# A minibinder against a plasmid maintenance system killer protein

The starting design is a helical minibinder of 86 residues, modelled against a plasmid maintenance system killer protein from Coriobacteriia.

Target: MDIEYANNAMKKVLEDPRLIARKHGDIAKTLTRRMSDLRVASNLSEITHLPPPRRHKLTGNLEGCWGIDVSRNKRLVIRPIGDYDQEDLSTITAIRIEDITDYHER

Starting design: MSREELLKRLADFLRRVNGDFRDDYADEYVGLFMEALGPEVGNFGSPRTRAAAVRFFKEMNPAVPATDELVDEFLDIMRRIYELDQ

Predicted starting complex, target first:
Amino acid sequence: MDIEYANNAMKKVLEDPRLIARKHGDIAKTLTRRMSDLRVASNLSEITHLPPPRRHKLTGNLEGCWGIDVSRNKRLVIRPIGDYDQEDLSTITAIRIEDITDYHER
Amino acid sequence: MSREELLKRLADFLRRVNGDFRDDYADEYVGLFMEALGPEVGNFGSPRTRAAAVRFFKEMNPAVPATDELVDEFLDIMRRIYELDQ
């Protein structure tokens, strides 16, 4: 997919596995794998809802975004961009990485 | 065997299919599989249940062949969990 980033600092890190390793330590292997899978995928439907990576729709303040697990307590937050049909994930061919954020399942 | 022990066995098995599988995914994975079976839930010998298992393996890791041995092991674990939940 075409990938944009919330800011240039994020782009620099997430496009370089060595910087991922230095900045994200314990999740670096998984995060590198997630970024590779996102780049290779033709569209968002190729990222499975099954755990892992457990692609899931976000709500509330993150309405319109999707989460993708990176660890037990961290996820990528991604937003579809461009022209797409919100009811057909195969039409989502471009995304923006909004954040890597903590969450807790309870 | 307890439900927790069966979930651990499932997680260990699925980690062989996808190394990113964590133990805390197991219960959610069971729920998703049983939901996908719909009216077939409880019929672990049917061709439709076997086809559902193959779809789940392919979705999890397209590079790993869904051999009869892997599918049989998966469905045996799933059947045991289902029977405990009854």

The binder's F21, Y25, Y29, L32 and F56 gather around a nonpolar stretch of target loop, L50, P51 and P52. Nearby, binder D20, D24 and E28 form salt bridges with target R34, R72 and R54, respectively. Hydrogen bonds join binder R22 to the backbone of target S71, binder Y25 to target D69, and binder E59 to target T48.

All structures and outcomes here are computed predictions, with no measured affinities behind them. Each round mutates the binder, working from the best design so far.

## Round 1: E28N/Y29G

In binder helix 2, E28 pairs with target R54 and Y29 rests against target P51. The double mutant scores far below the starting design and has no reliable pose. Losing the charge, losing the ring or loosening the helix with glycine could each contribute.

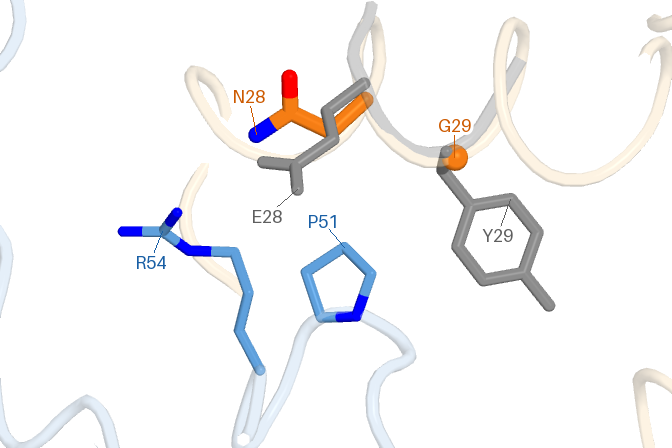
E28N/Y29G overlaid on the earlier pose, with old side chains gray, new ones orange, and target P51 and R54 blue. Here and below, any dashes link polar atoms that lie close in one sampled model; only those that persist from model to model count as bonds in the text.

## Round 2: Y29F/P65E

Binder Y29, against target P51, loses its hydroxyl, while P65, a binder loop residue with no lasting target contact, becomes glutamate. Predicted affinity increases, and both mutations carry forward. F29 still meets P51, and E65 finds no stable partner. A purely nonpolar ring may suit the proline better, but the two effects cannot be separated.

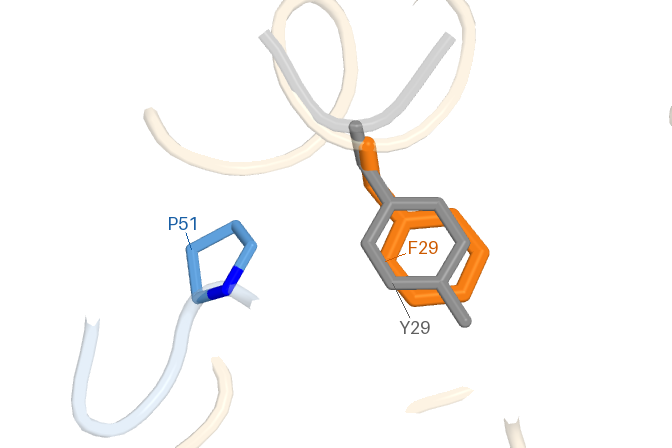
Y29F beside target P51.

## Round 3: F56H/E59L

F56 and E59 in binder helix 3 both touch target L50, and E59 hydrogen-bonds to target T48. Predicted affinity decreases sharply, and the binder cannot be placed with confidence. Histidine is a more polar neighbour for L50, and leucine's side chain cannot bond to T48; either change may be responsible.

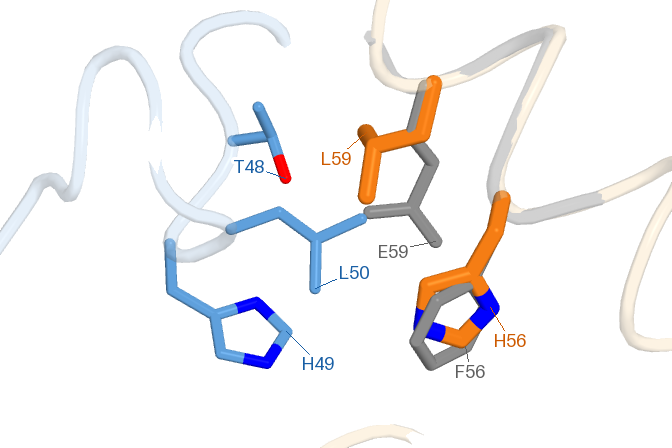
F56H/E59L on the earlier pose, near target T48, H49 and L50.

## Round 4: D20I

In the best design so far, binder loop residue D20 forms salt bridges with target R33 and R34 and touches target P52. Isoleucine scores far below aspartate. No dependable pose emerges, plausibly because a branched hydrocarbon offers the arginines no countercharge.

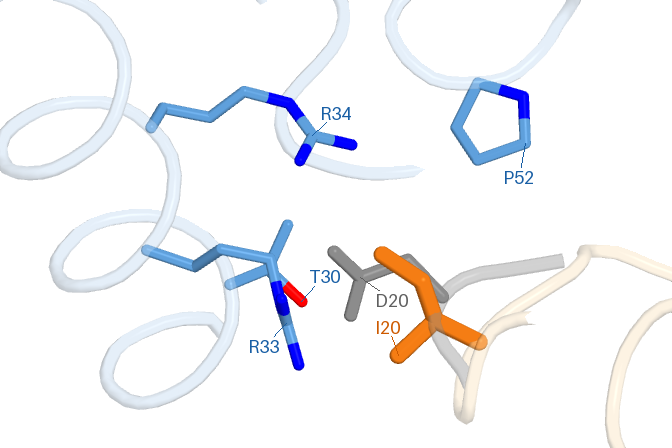
D20I on the earlier pose, among target T30, R33, R34 and P52.

## Round 5: D20T

Threonine, small and polar, replaces the same aspartate facing target R33 and R34. The decrease in predicted affinity is large, and the binder's placement is uncertain. A neutral hydroxyl appears to be no substitute for the carboxylate.

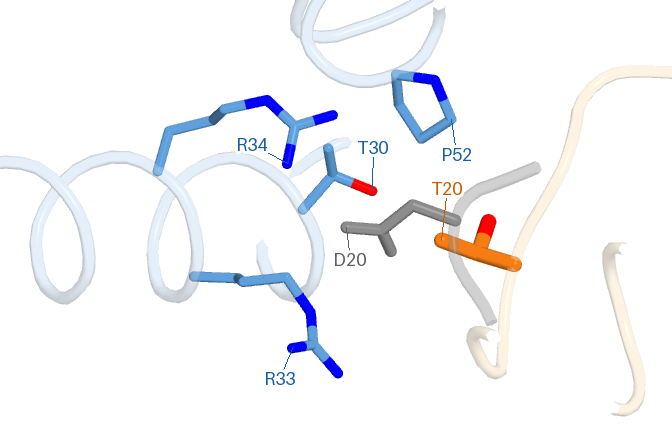
D20T on the earlier pose, with target T30, R33, R34 and P52.

## Round 6: R22F

Binder loop residue R22 hydrogen-bonds to the backbone of target S71 and lies along target R72. With phenylalanine here, predicted affinity decreases. The ring contacts target V70, S71 and R72, but the hydrogen bond is gone. Binder D20 also loses target R33 and P52, while the backbones of binder N18 and M60 bond to R33. These new contacts apparently fail to repay the losses.

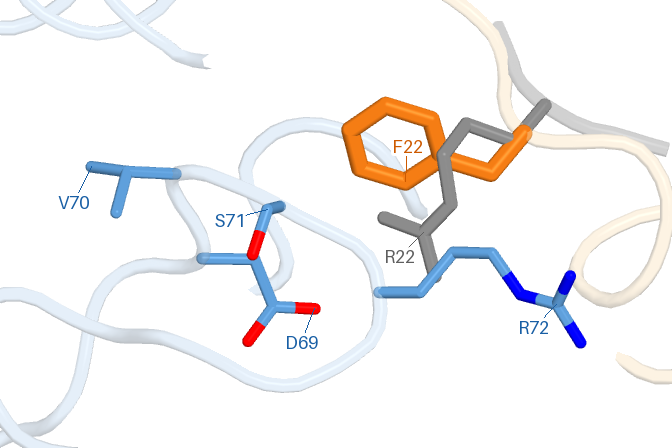
R22F beside target D69, V70, S71 and R72.

## Round 7: R22W

Tryptophan, a larger ring with a hydrogen-bond donor, takes the arginine's place against target S71 and R72. It scores below the best design so far. W22 touches both residues without making the backbone bond, and target R33 again trades binder D20 for the backbone of binder N18. Both aromatics suggest that arginine's flexible reach and polar tip matter more than added surface.

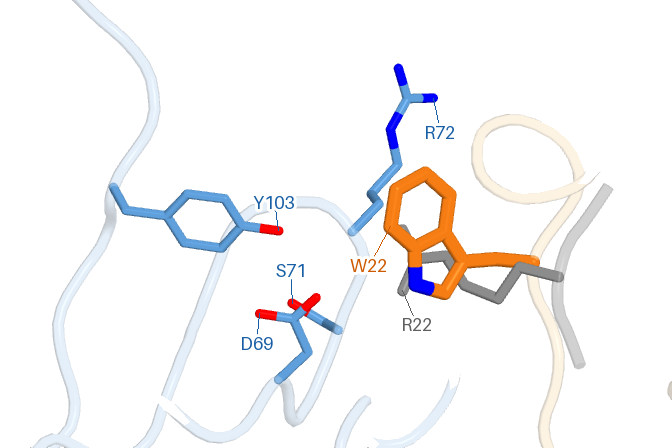
R22W with target D69, S71, R72 and Y103.

## Round 8: Y25W/L32V

In binder helix 2, Y25 covers target P51 and P52 and bonds to target D69, while L32 touches target L50. The pair scores far below the best design so far, with no trustworthy pose. Tryptophan adds bulk and lacks the hydroxyl, and valine is shorter and less suited to helices, so either could disturb the fit.

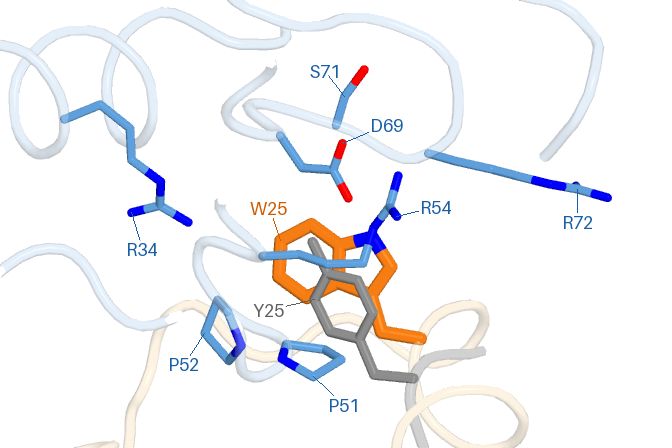
Y25W amid target residues including P51, P52, R54 and D69.

## Round 9: A52V

A52, in binder helix 3, has no persistent contact with the target. Valine increases predicted affinity and is kept. V52 stays out of the interface too, but binder Y25 now rests against target D69, and binder M60 against target L50. The larger side chain may adjust the binder's own packing and so reposition its binding face.

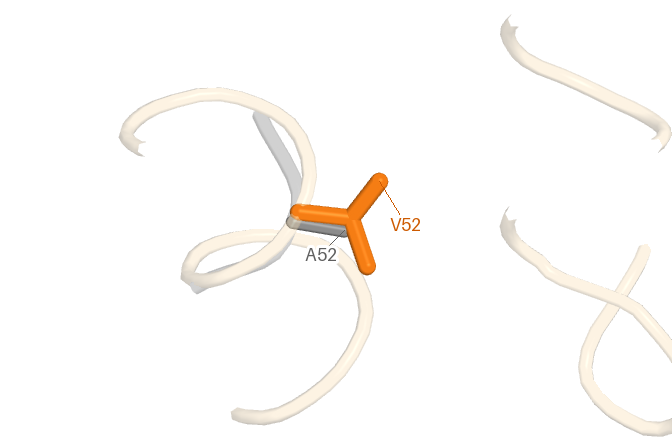
A52V, with no target residue close enough to show.

## Round 10: F13V

F13 lies in binder helix 1 and makes no regular target contact. The valine variant scores above the best design so far and replaces it. V13 gains no target partner, so the contacts do not explain the result; an effect within the binder's fold is possible.

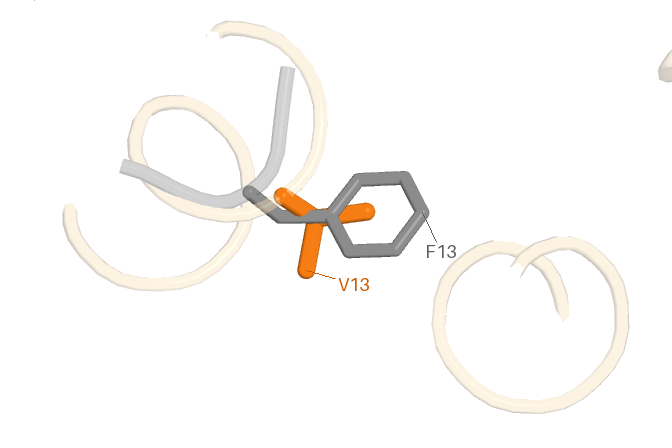
F13V, with no target residue near enough to draw.

## Round 11: E59H/M60V

These neighbours in binder helix 3 both touch target L50, and E59 also contacts and hydrogen-bonds to target T48. Predicted affinity decreases. H59 stays against T48 and L50 without the hydrogen bond, and V60 touches target L50 and P52. The missing bond is a likely cost, although valine may contribute.

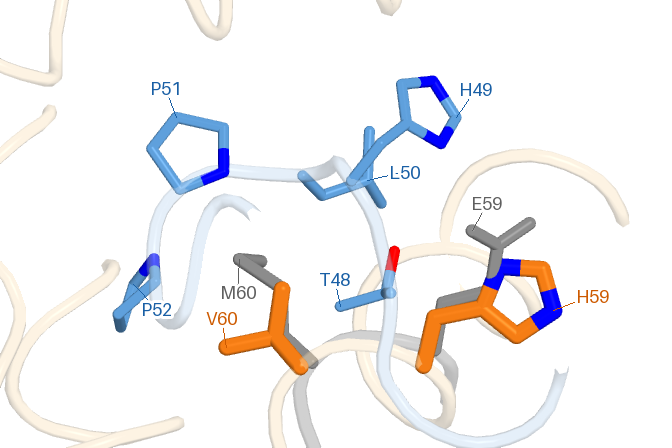
E59H/M60V along target residues T48 to P52.

## Round 12: F21R

The ring of binder loop residue F21 lies against target P51 and P52. Arginine brings a steep decrease in predicted affinity and leaves the pose unresolved. Aromatic faces pack well against proline rings, and a flexible, charged chain probably cannot do the same job, especially near the target's own arginines.

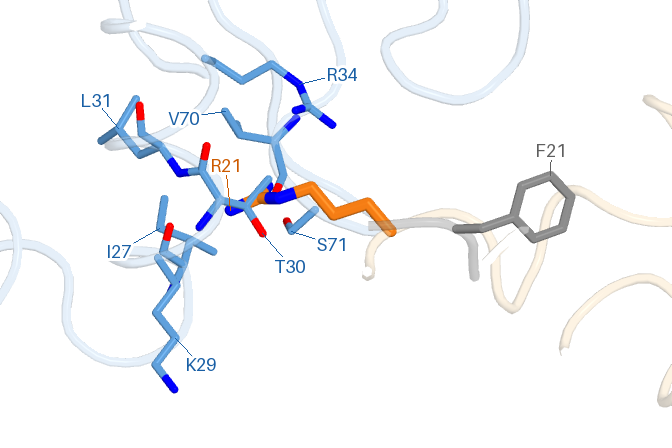
F21R on the earlier pose, with target residues including T30, R34, V70 and S71.

## Round 13: D20E/F29Y

Binder D20 bridges to target R33 and R34 and now touches target T30 as well as P52; binder F29 meets target P51. The variant scores far below the best design so far. It adopts a different pose, with E20 lacking any stable target contact and Y29 against P52. Since tyrosine fits the starting pose, the longer acid is the likelier cause, though it is not tested alone.

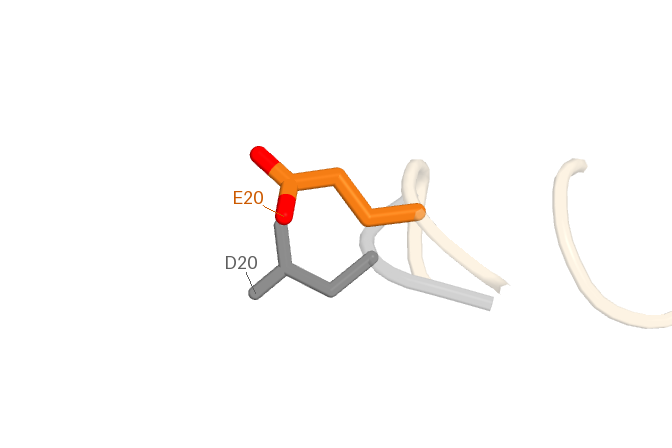
D20E with the old binder overlaid on the new pose and no target residue close enough to show.

## Round 14: D20F

An aromatic ring replaces the aspartate that pairs with target R33 and R34. Predicted affinity decreases greatly, and no convincing pose results. Rings can stack with arginine, but that possibility does not seem to compensate for the salt bridges here.

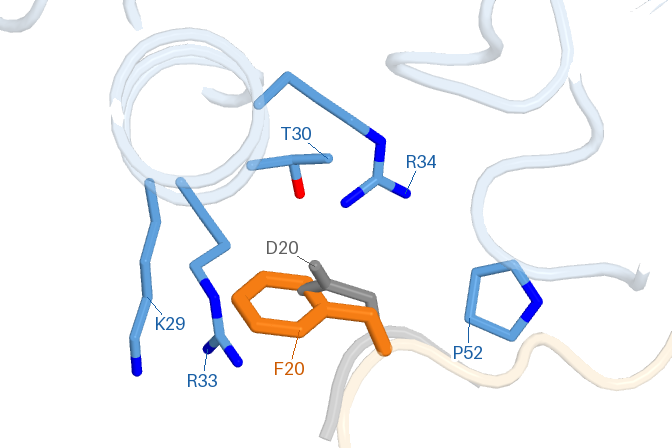
D20F near target K29, T30, R33, R34 and P52.

## Round 15: N18Q/Y25M

Binder loop residue N18 touches target P52, while binder Y25 covers target P51 and P52 and bonds to target D69. Together the mutations score far below the best design so far. The proline contacts survive, Q18 bonds to target R33, and binder E28 and L32 add packing against target R54 and H49, respectively. The D69 bond disappears, however, as does binder E59's packing against target T48. Losing tyrosine's ring and hydroxyl is a plausible cause, but Q18 cannot be excluded.

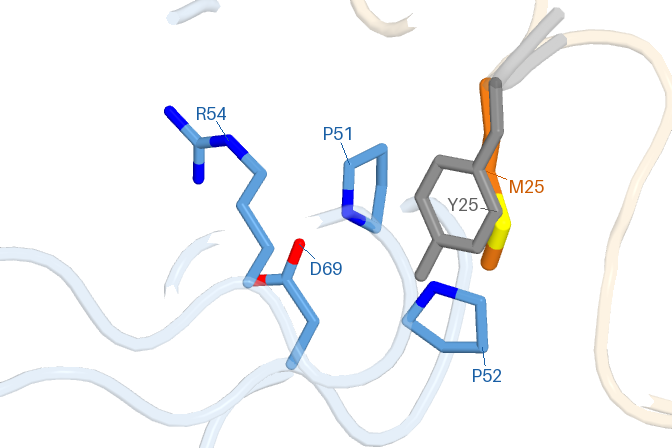
Y25M beside target P51, P52, R54 and D69.

## Round 16: F29W/L32M

Binder F29 touches target P51, and L32, a helical turn away, touches target L50 and P51. A large decrease in predicted affinity follows. The binder sits differently: W29 bonds to the P51 backbone and touches target P52, while M32 meets both prolines and leaves L50. The bigger ring or the longer chain may not fit the original arrangement.

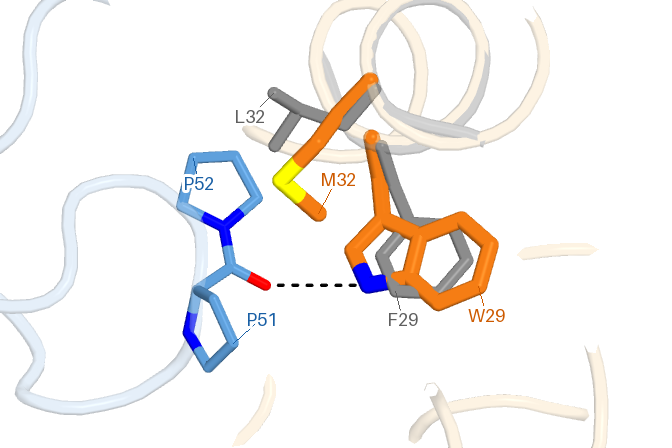
F29W/L32M at target P51 and P52, with the old binder overlaid on the new pose.

## Round 17: D20N

Asparagine keeps nearly the shape of binder D20, the partner of target R33 and R34, but removes its charge. It scores far below aspartate and yields no reliable pose. This is the clearest indication that the negative charge itself matters.

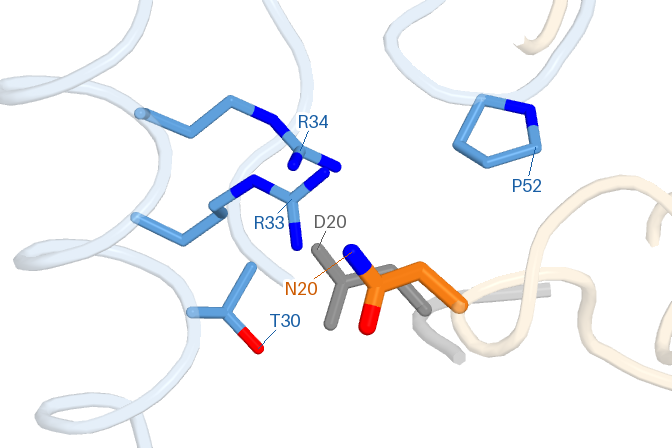
D20N among target T30, R33, R34 and P52.

## Round 18: E59T

Binder E59 lies against target T48 and L50 and hydrogen-bonds to T48. Shortening it to threonine decreases predicted affinity. T59 retains the packing but loses the bond, and binder E28 gains packing against target R54. As with histidine, contact alone seems insufficient; glutamate probably supplies both the reach and a suitable acceptor.

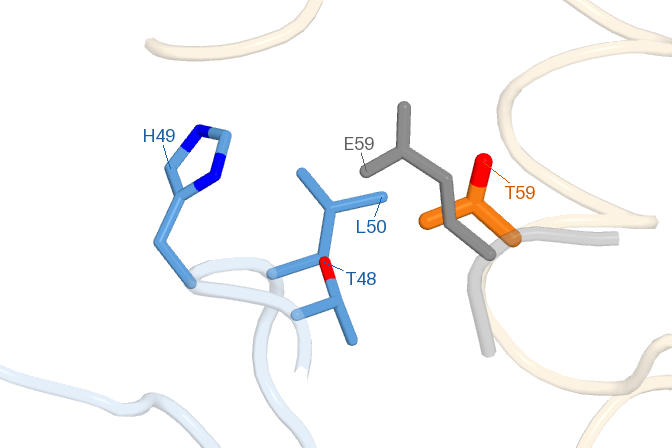
E59T beside target T48, H49 and L50.

## The best design and what the target favors

The highest-ranked variant comes from round 10 and carries F13V/Y29F/A52V/P65E. It scores far above the starting design, and its interface is predicted with confidence. Of its mutated residues, only F29 consistently touches the target.

Final design: MSREELLKRLADVLRRVNGDFRDDYADEFVGLFMEALGPEVGNFGSPRTRAVAVRFFKEMNPAVEATDELVDEFLDIMRRIYELDQ

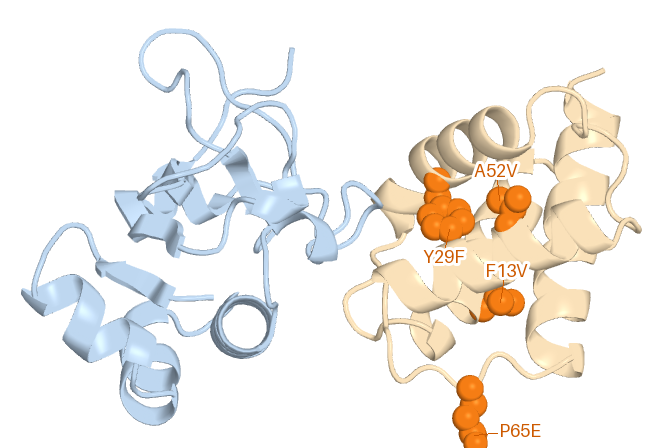
The final complex, with the target pale blue, the binder pale orange and side chains that differ from the start as orange spheres.

The predictions favor a closely fitted nonpolar cover for the target's L50, P51 and P52. Binder F21, Y25 and F29 set aromatic rings against the prolines, while binder L32, F56 and M60 surround the leucine. Of these positions, only 21 is tested alone; the rest are judged from paired mutations.

Around that patch, the predictions favor specific polar partners. Foremost is aspartate at binder position 20, facing target R33 and R34. Binder R22 bonds to the target's S71 backbone, Y25 to its D69, and E59 to its T48. Binder acids D24 and E28 complement target R72 and R54, although neither is tested in isolation. Away from the interface, valine is favored at binder positions 13 and 52.

The changes to avoid, according to the predictions, are replacing binder D20, putting arginine at 21 or aromatics at 22, and giving up the hydrogen bonds at 25 and 59. Pairs that put tryptophan at 25 or 29 also fare poorly. In these variants, extra contacts do not make up for the loss of a well-placed salt bridge or hydrogen bond.